The starting design was a 119-residue nanobody (VHH) directed at a RelE/ParE family toxin from a betaproteobacterial type II toxin-antitoxin system. All structures and binding effects described here are model predictions, and experiments might show otherwise.

Target sequence: MKRSWRVWLAQGAERDFFSILHWTTERFGERQARVYETTLRSALKELANGPGAVGSRARPELGVDVFSLHVARNGRKGKHLVVFRTHEEAKSIEVIRILHDSMDLVRHLDS

Starting nanobody: QVQLVESGGGLVQAGGSLRLSCAASGSDIILLNEGWYRQAPGKQRELVATIRGEPSIKYADSVKGRFTISRDNAKNTVYLQMNSLKPEDTAVYYCRHRLLKYGGAADYWGQGTQVTVSS

Predicted starting complex, target first:
């Protein structure tokens, strides 16, 4: 039986998503923020195909079944990692955070 | 492209139980949260329960301890188990899905299912 994975954003990831877009709007304007929104959403949509998306990396230092996916994919530019946990039996993907790729992930995930 | 189908309503005696179901269909759904609302005749629609994944659940004070929201991710279905029903629980119950959309978030609502609790 083949199914799509259920992708959902934890509260922290929801806040990250909108904070990133507000910051992008302030620095680069609404047009660039819409372009970047598409980039973020494309990465999130790829997770619906399962945790094995090309470019996903295991992050055992962040927790059991935790992975990251960089949003710079398929020619799109970006500087963020989608940090997610898989729930295999439930066939769901919990997006924990969306963090800038220059961040110390352990420090920012716990804070 | 998102469709919500509610079921499980009906007539029940006070003290009884019902389980409501809300099956969601559609592709490319990124969930923010899901919930149940209700509206009695002449009243405003009110929150009953919400869920964001497994760890974040909220209930209206009037239903705490009696109602339980849950989710089956494999079936893409959210449930409301309603126990110890009272006549004041009589209402049309609506499921709501809050989804990530361009430029913000959007709510999608089911058509509603009637729950009637007789004394």
């Amino acid at each position: 039986m083949k199914r799509s994975w259920r992708v959902w954003l934890a509260q922290g990831a929801e806040r990250d998503f909108f904070s990133i877009l507000h910051w992008t709007t302030e620095r680069f304007g609404e047009r660039q923020a819409r372009v970047y929104e598409t980039t973020l959403r494309s990465a999130l949509k790829e997770l619906a195909n399962g945790p094995g998306a090309v470019g996903s990396r295991a992050r055992p230092e962040l927790g059991v079944d935790v992975f990251s996916l960089h949003v710079a994919r398929n020619g799109r530019k970006g500087k963020h990692l989608v940090v997610f946990r898989t729930h295999e039996e439930a066939k769901s993907i919990e997006v924990i955070r969306i963090l800038h790729d220059s961040m110390d992930l352990v420090r920012h995930l716990d804070s | 492209q998102v469709q919500l189908v509610e079921s499980g309503g009906g007539l029940v005696q006070a003290g009884g139980s019902l389980r409501l179901s809300c099956a969601a269909s559609g592709s490319d759904i990124i969930l923010l949260n899901e919930g149940w609302y209700r509206q009695a005749p002449g009243k405003q629609r009110e929150l009953v329960a919400t869920i964001r994944g497994e760890p974040s659940i909220k209930y209206a004070d009037s239903v705490k301890g009696r109602f339980t929201i849950s989710r089956d991710n494999a079936k893409n279905t959210v449930y409301l188990q309603m126990n110890s029903l009272k006549p004041e629980d009589t209402a049309v119950y609506y499921c709501r899905h809050r989804l990530l959309k361009y430029g913000g978030a959007a709510d999608y609502w089911g058509q509603g299912t009637q729950v009637t609790v007789s004394s």

Residues are numbered sequentially along each chain, without an antibody numbering scheme. The nanobody sat across a target strand and neighboring helices. In CDR1, Leu31 formed backbone hydrogen bonds with the strand at Val7 and Leu9, while Asp28, Ile30 and Leu32 touched nearby target side chains. Arg52 in CDR2 reached the target's Glu14, and CDR3 lay against helical residues including Phe17, Phe18, Glu37 and Arg41. Each round tested a substitution on the working design, meaning the best one so far.

The first round introduced L32V, and predicted binding was weaker. Leucine had touched both Leu9 and Glu14 of the target, whereas valine kept only Glu14. The shorter side chain probably could not reach its hydrophobic partner on the strand.

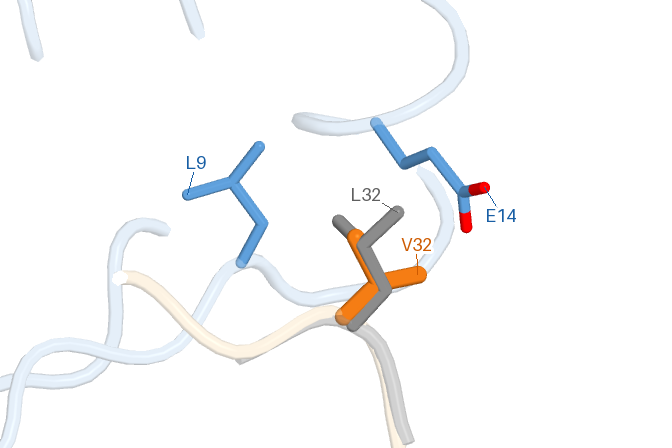
L32V beside target Leu9 and Glu14, with the old side chain gray, the new one orange and target residues blue. These views use one predicted model apiece and draw its polar contacts as dashes; only those that persist from model to model count as bonds in the text.

Next came L100S in CDR3, which was expected to hurt. Leu100 had rested against the target's Phe17 and Phe18, with its backbone hydrogen-bonded to Arg41. Serine instead bonded to Glu37, and the nanobody adopted a different pose. A small polar group was apparently a poor replacement for leucine against aromatic rings.

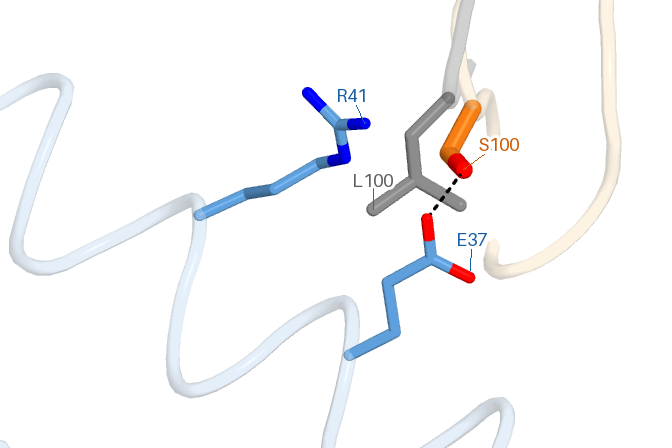
L100S with target Glu37 and Arg41, the old binder overlaid on the new pose.

L100F was predicted to be harmful. Phenylalanine preserved leucine's contacts and also reached the target's Leu9 and Leu44 and lay against Arg41. Elsewhere contacts shifted, with the binder's Arg52 leaving target Trp8 while its Glu34 and Arg71 met that residue. The ring may have forced an awkward adjustment; a wider set of contacts did not mean a better design.

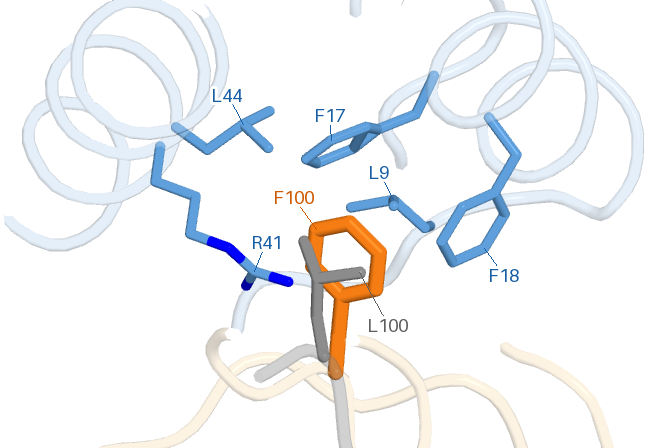
L100F among target Leu9, Phe17, Phe18, Arg41 and Leu44.

With R52M in CDR2, predicted binding fell. Arginine had lain along the target's Trp8, Ala10 and Gln11, hydrogen-bonded to the Leu9 backbone and formed a salt bridge with Glu14. Methionine, long but uncharged and unable to donate a side-chain hydrogen bond, only grazed Trp8.

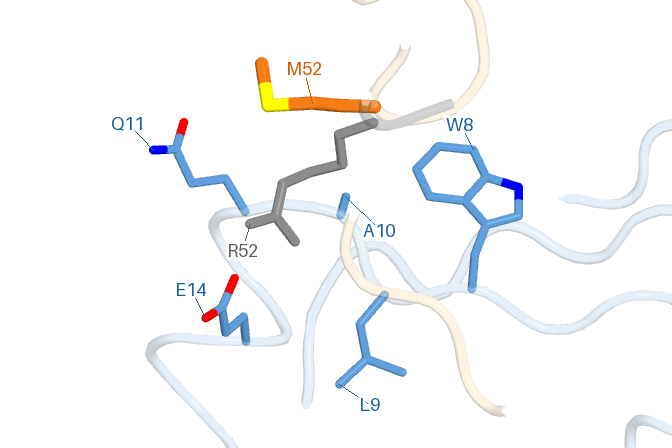
R52M near target Trp8, Leu9, Ala10, Gln11 and Glu14.

R52V was also expected to hurt. Valine gave up the same interactions and merely brushed the target's Trp8. Together, the two substitutions suggested that this site needed arginine's combination of reach, charge and hydrogen bonding.

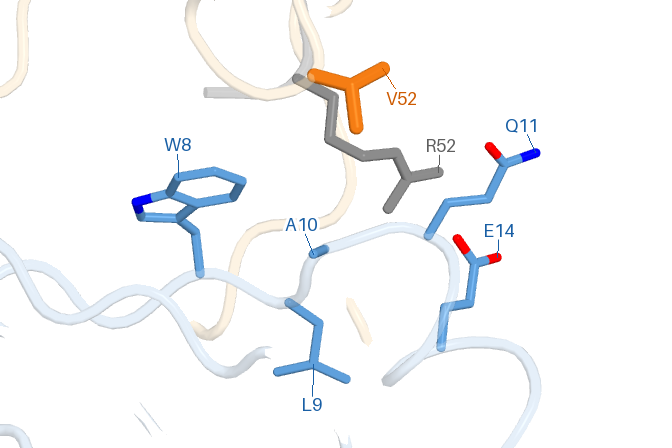
R52V near target Trp8, Leu9, Ala10, Gln11 and Glu14.

The charge reversal K101D in CDR3 was predicted to be harmless, though no improvement, and it was not kept. Lysine and aspartate alike made only glancing contact with the target's Glu37 and Arg41, which probably explains why the charge mattered so little.

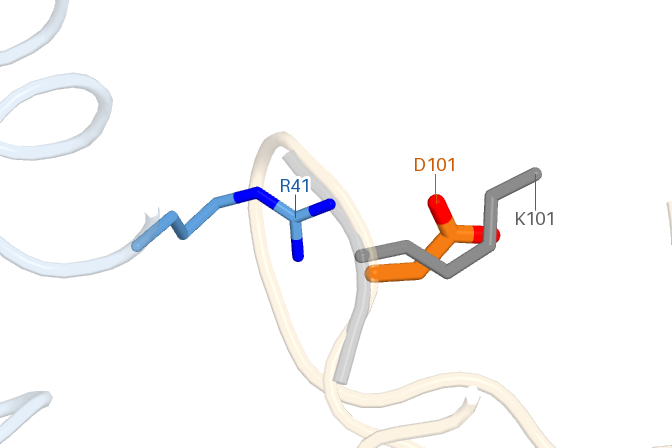
K101D beside target Arg41.

Y102L left predicted binding about the same, so tyrosine stayed. Its ring had covered the target's Glu37, Thr38 and Arg41, while leucine met only Glu37. The ring's additional contacts seemed to contribute little.

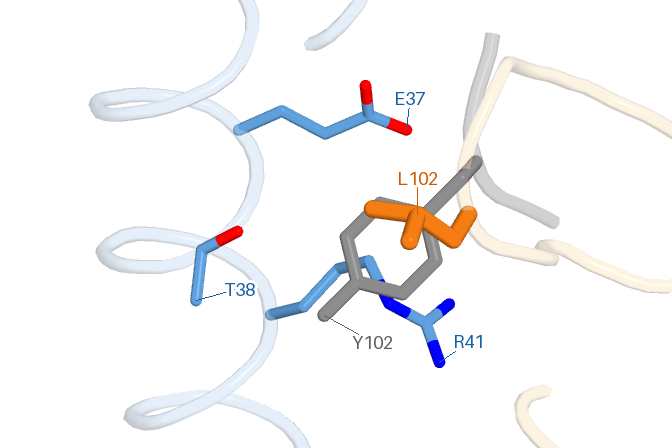
Y102L with target Glu37, Thr38 and Arg41.

Back in CDR1, L32R weakened predicted binding. Arginine gained a salt bridge with the target's Glu14 but lost leucine's contact with Leu9. The binder's Leu31 also lost its backbone bond to Val7, and Arg52 let go of the Leu9 backbone and Ala10. As with valine, losing the hydrophobic contact was a plausible cause, here compounded by disturbed strand pairing.

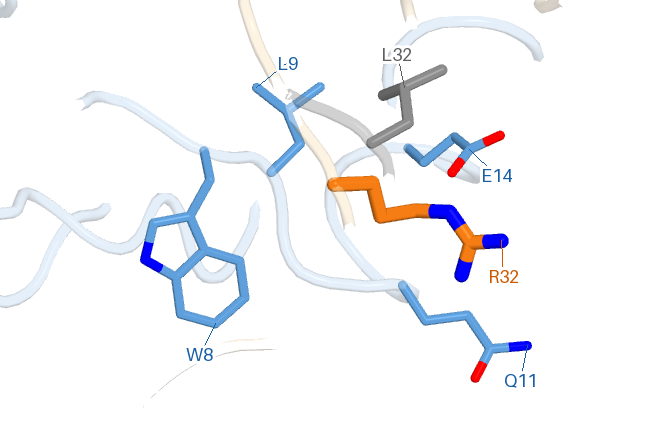
L32R with target Trp8, Leu9, Gln11 and Glu14.

G104L, in CDR3, was expected to hurt. Glycine had been in slight contact with the target's Phe18 and Glu37, and leucine only skimmed Phe18. These contacts did not explain the result, although the loop may have depended on glycine's backbone freedom.

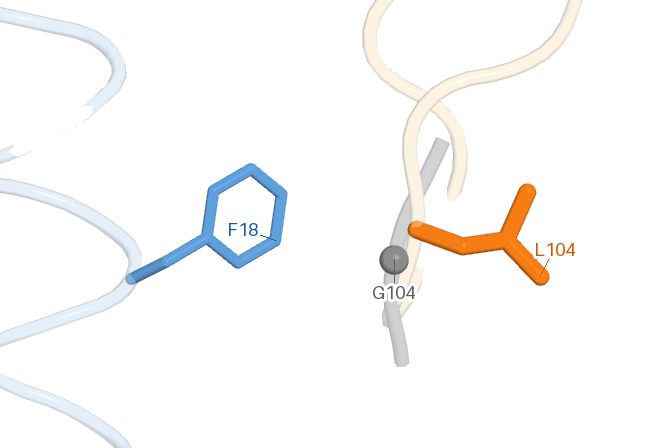
G104L beside target Phe18.

The next round tested L31Y in CDR1, and predicted binding was stronger. Tyrosine retained the backbone bonds to the target's Val7 and Leu9 and the contact with Trp8, and it extended to Arg6. An aromatic face suits both tryptophan and the flat, charged end of arginine, a likely source of the gain. In the binder's framework, Asn76 lost its hydrogen bond to Arg6 and Asn73 gained a contact there, but the latter had also appeared in unsuccessful rounds. This variant became the working design.

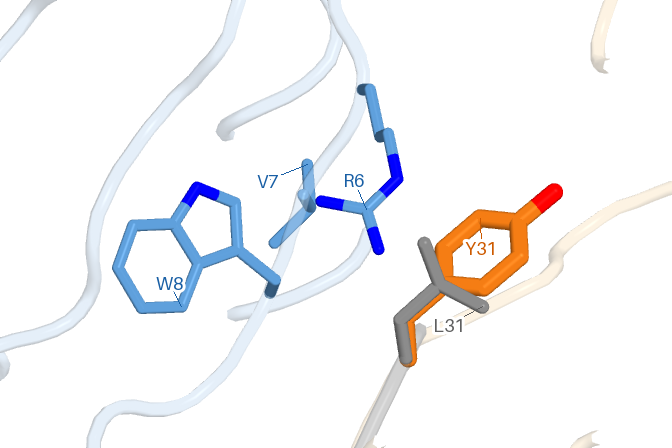
L31Y against target Arg6, Val7 and Trp8.

On that background, L100D was predicted to be very harmful. The complex could no longer be modelled with confidence, so no new contacts could be assigned. Placing a carboxylate where leucine had met the target's Phe17 and Phe18 would presumably carry a steep desolvation cost.

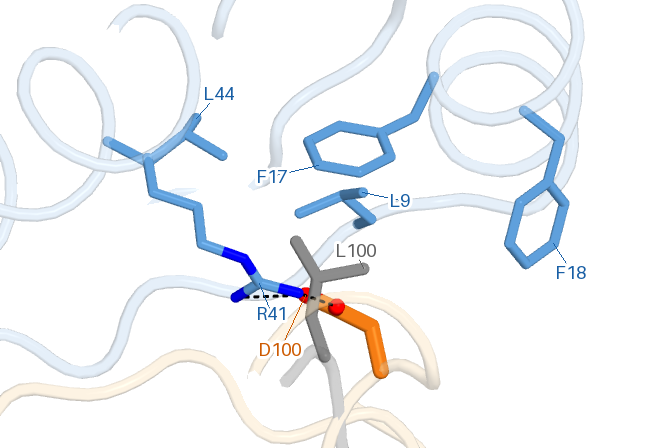
L100D with target Leu9, Phe17, Phe18, Arg41 and Leu44.

R98Y, in CDR3, made no real difference to predicted binding and was set aside. In the working design Arg98 formed a salt bridge with the target's Glu14, which tyrosine scarcely reached. The binder's Glu54 gained a hydrogen bond to target Ser92, while Arg52 lost contact with Ala10. This bridge appeared dispensable, perhaps because Arg52 also paired with Glu14.

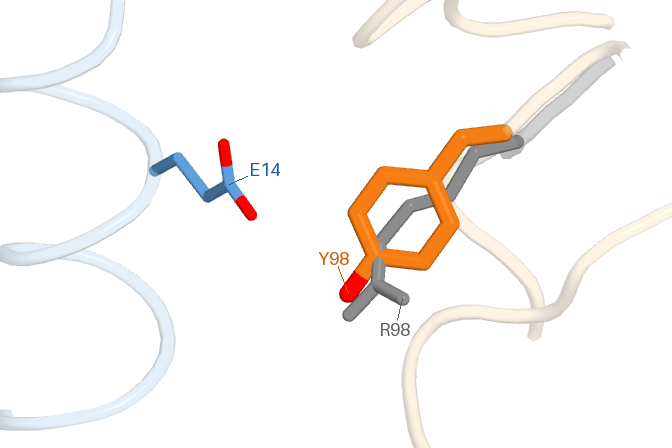
R98Y beside target Glu14.

D28I was likewise predicted to be harmless, with no gain to justify keeping it. At this stage the CDR1 aspartate formed a salt bridge with the target's Arg3 and touched Lys45, whereas isoleucine found no consistent partner. Exposed charge pairs often add little because water competes for them, which may have applied here.

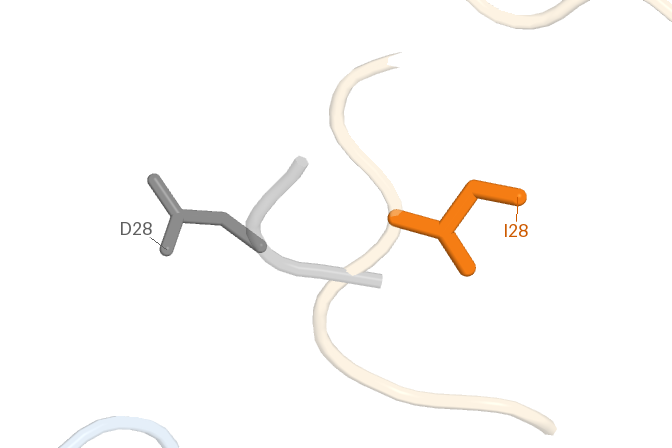
D28I with the old binder overlaid on the new pose and no target residue near enough to draw.

After L100M, predicted binding was far weaker. Methionine still touched the target's Phe17 and Phe18, but the backbone hydrogen bond to Arg41 disappeared. New interactions arose from the binder's Asp28 to Lys45 and from Arg52 to Arg6. The contacts hardly accounted for so large a drop, but hydrophobicity alone was evidently insufficient, and leucine's branched shape may have mattered.

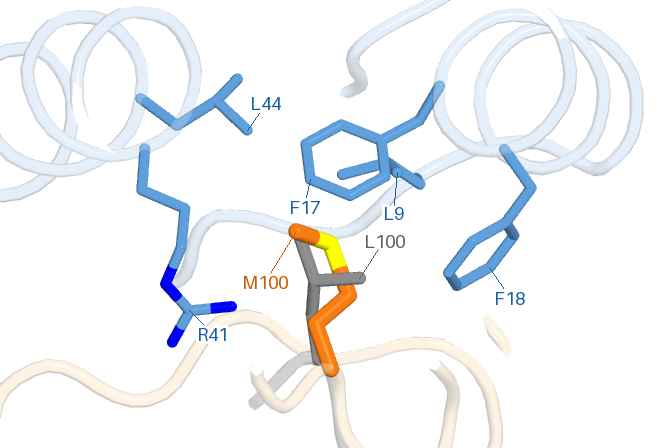
L100M among target Leu9, Phe17, Phe18, Arg41 and Leu44.

L100G was expected to hurt badly, and it yielded no reliable placement of the nanobody. Removing the side chain left nothing at this position to cover the target's Phe17 and Phe18. Every replacement for Leu100 had fared worse, pointing to a close requirement for size and shape as well as nonpolar character.

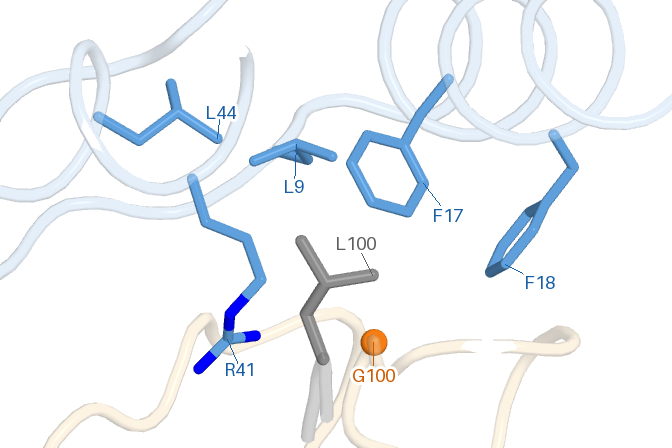
L100G with target Leu9, Phe17, Phe18, Arg41 and Leu44.

Y102R was predicted to be helpful, and it was kept. Tyrosine had touched the target's Glu37 and Arg41, while arginine lay against Arg41 despite their like charges. Nearby, the binder's Gly104 gained a backbone hydrogen bond to Glu37, and Leu100 exchanged its backbone bond to Arg41 for close packing. Arginines can stack, and the loop may have settled more favorably, but the contacts alone did not settle the cause.

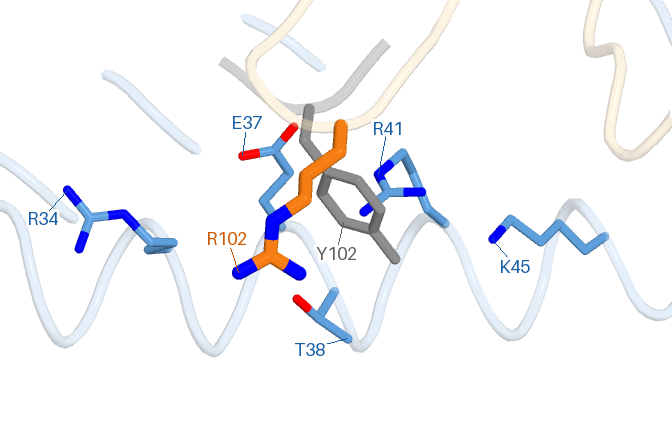
Y102R with target Arg34, Glu37, Thr38, Arg41 and Lys45.

The best design overall carried L31Y/Y102R. Its predicted binding was far stronger than that of the starting nanobody, and its interface was modelled with confidence.

Final nanobody: QVQLVESGGGLVQAGGSLRLSCAASGSDIIYLNEGWYRQAPGKQRELVATIRGEPSIKYADSVKGRFTISRDNAKNTVYLQMNSLKPEDTAVYYCRHRLLKRGGAADYWGQGTQVTVSS

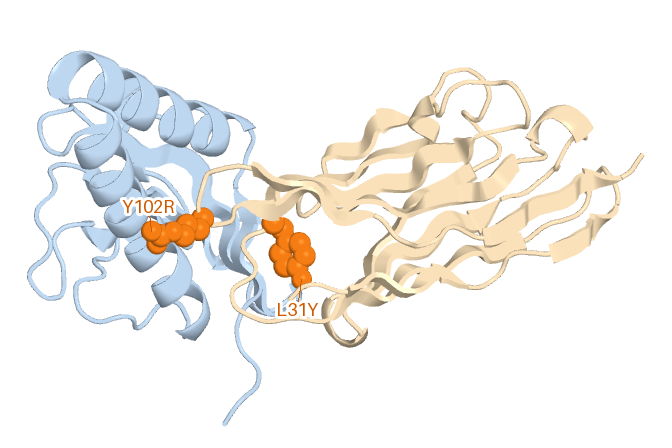
The whole final complex, with the target pale blue, the binder pale orange and side chains that differ from the start as orange spheres.

For this target, the predictions favored backbone pairing with the strand at Val7 and Leu9, with tyrosine at binder position 31 covering Arg6 and Trp8. They favored leucine at 32 to reach target Leu9, arginine at 52 to engage Glu14 and the Leu9 backbone, and specifically leucine at 100 against Phe17 and Phe18. Along the helix bearing target Glu37 and Arg41, they preferred arginine at binder position 102 and glycine at 104, while positions 28, 98 and 101 tolerated the substitutions tried. The changes predicted to be worth avoiding were shortening or charging position 32, making 52 nonpolar, adding bulk at 104 and, above all, replacing Leu100, even with another hydrophobic residue.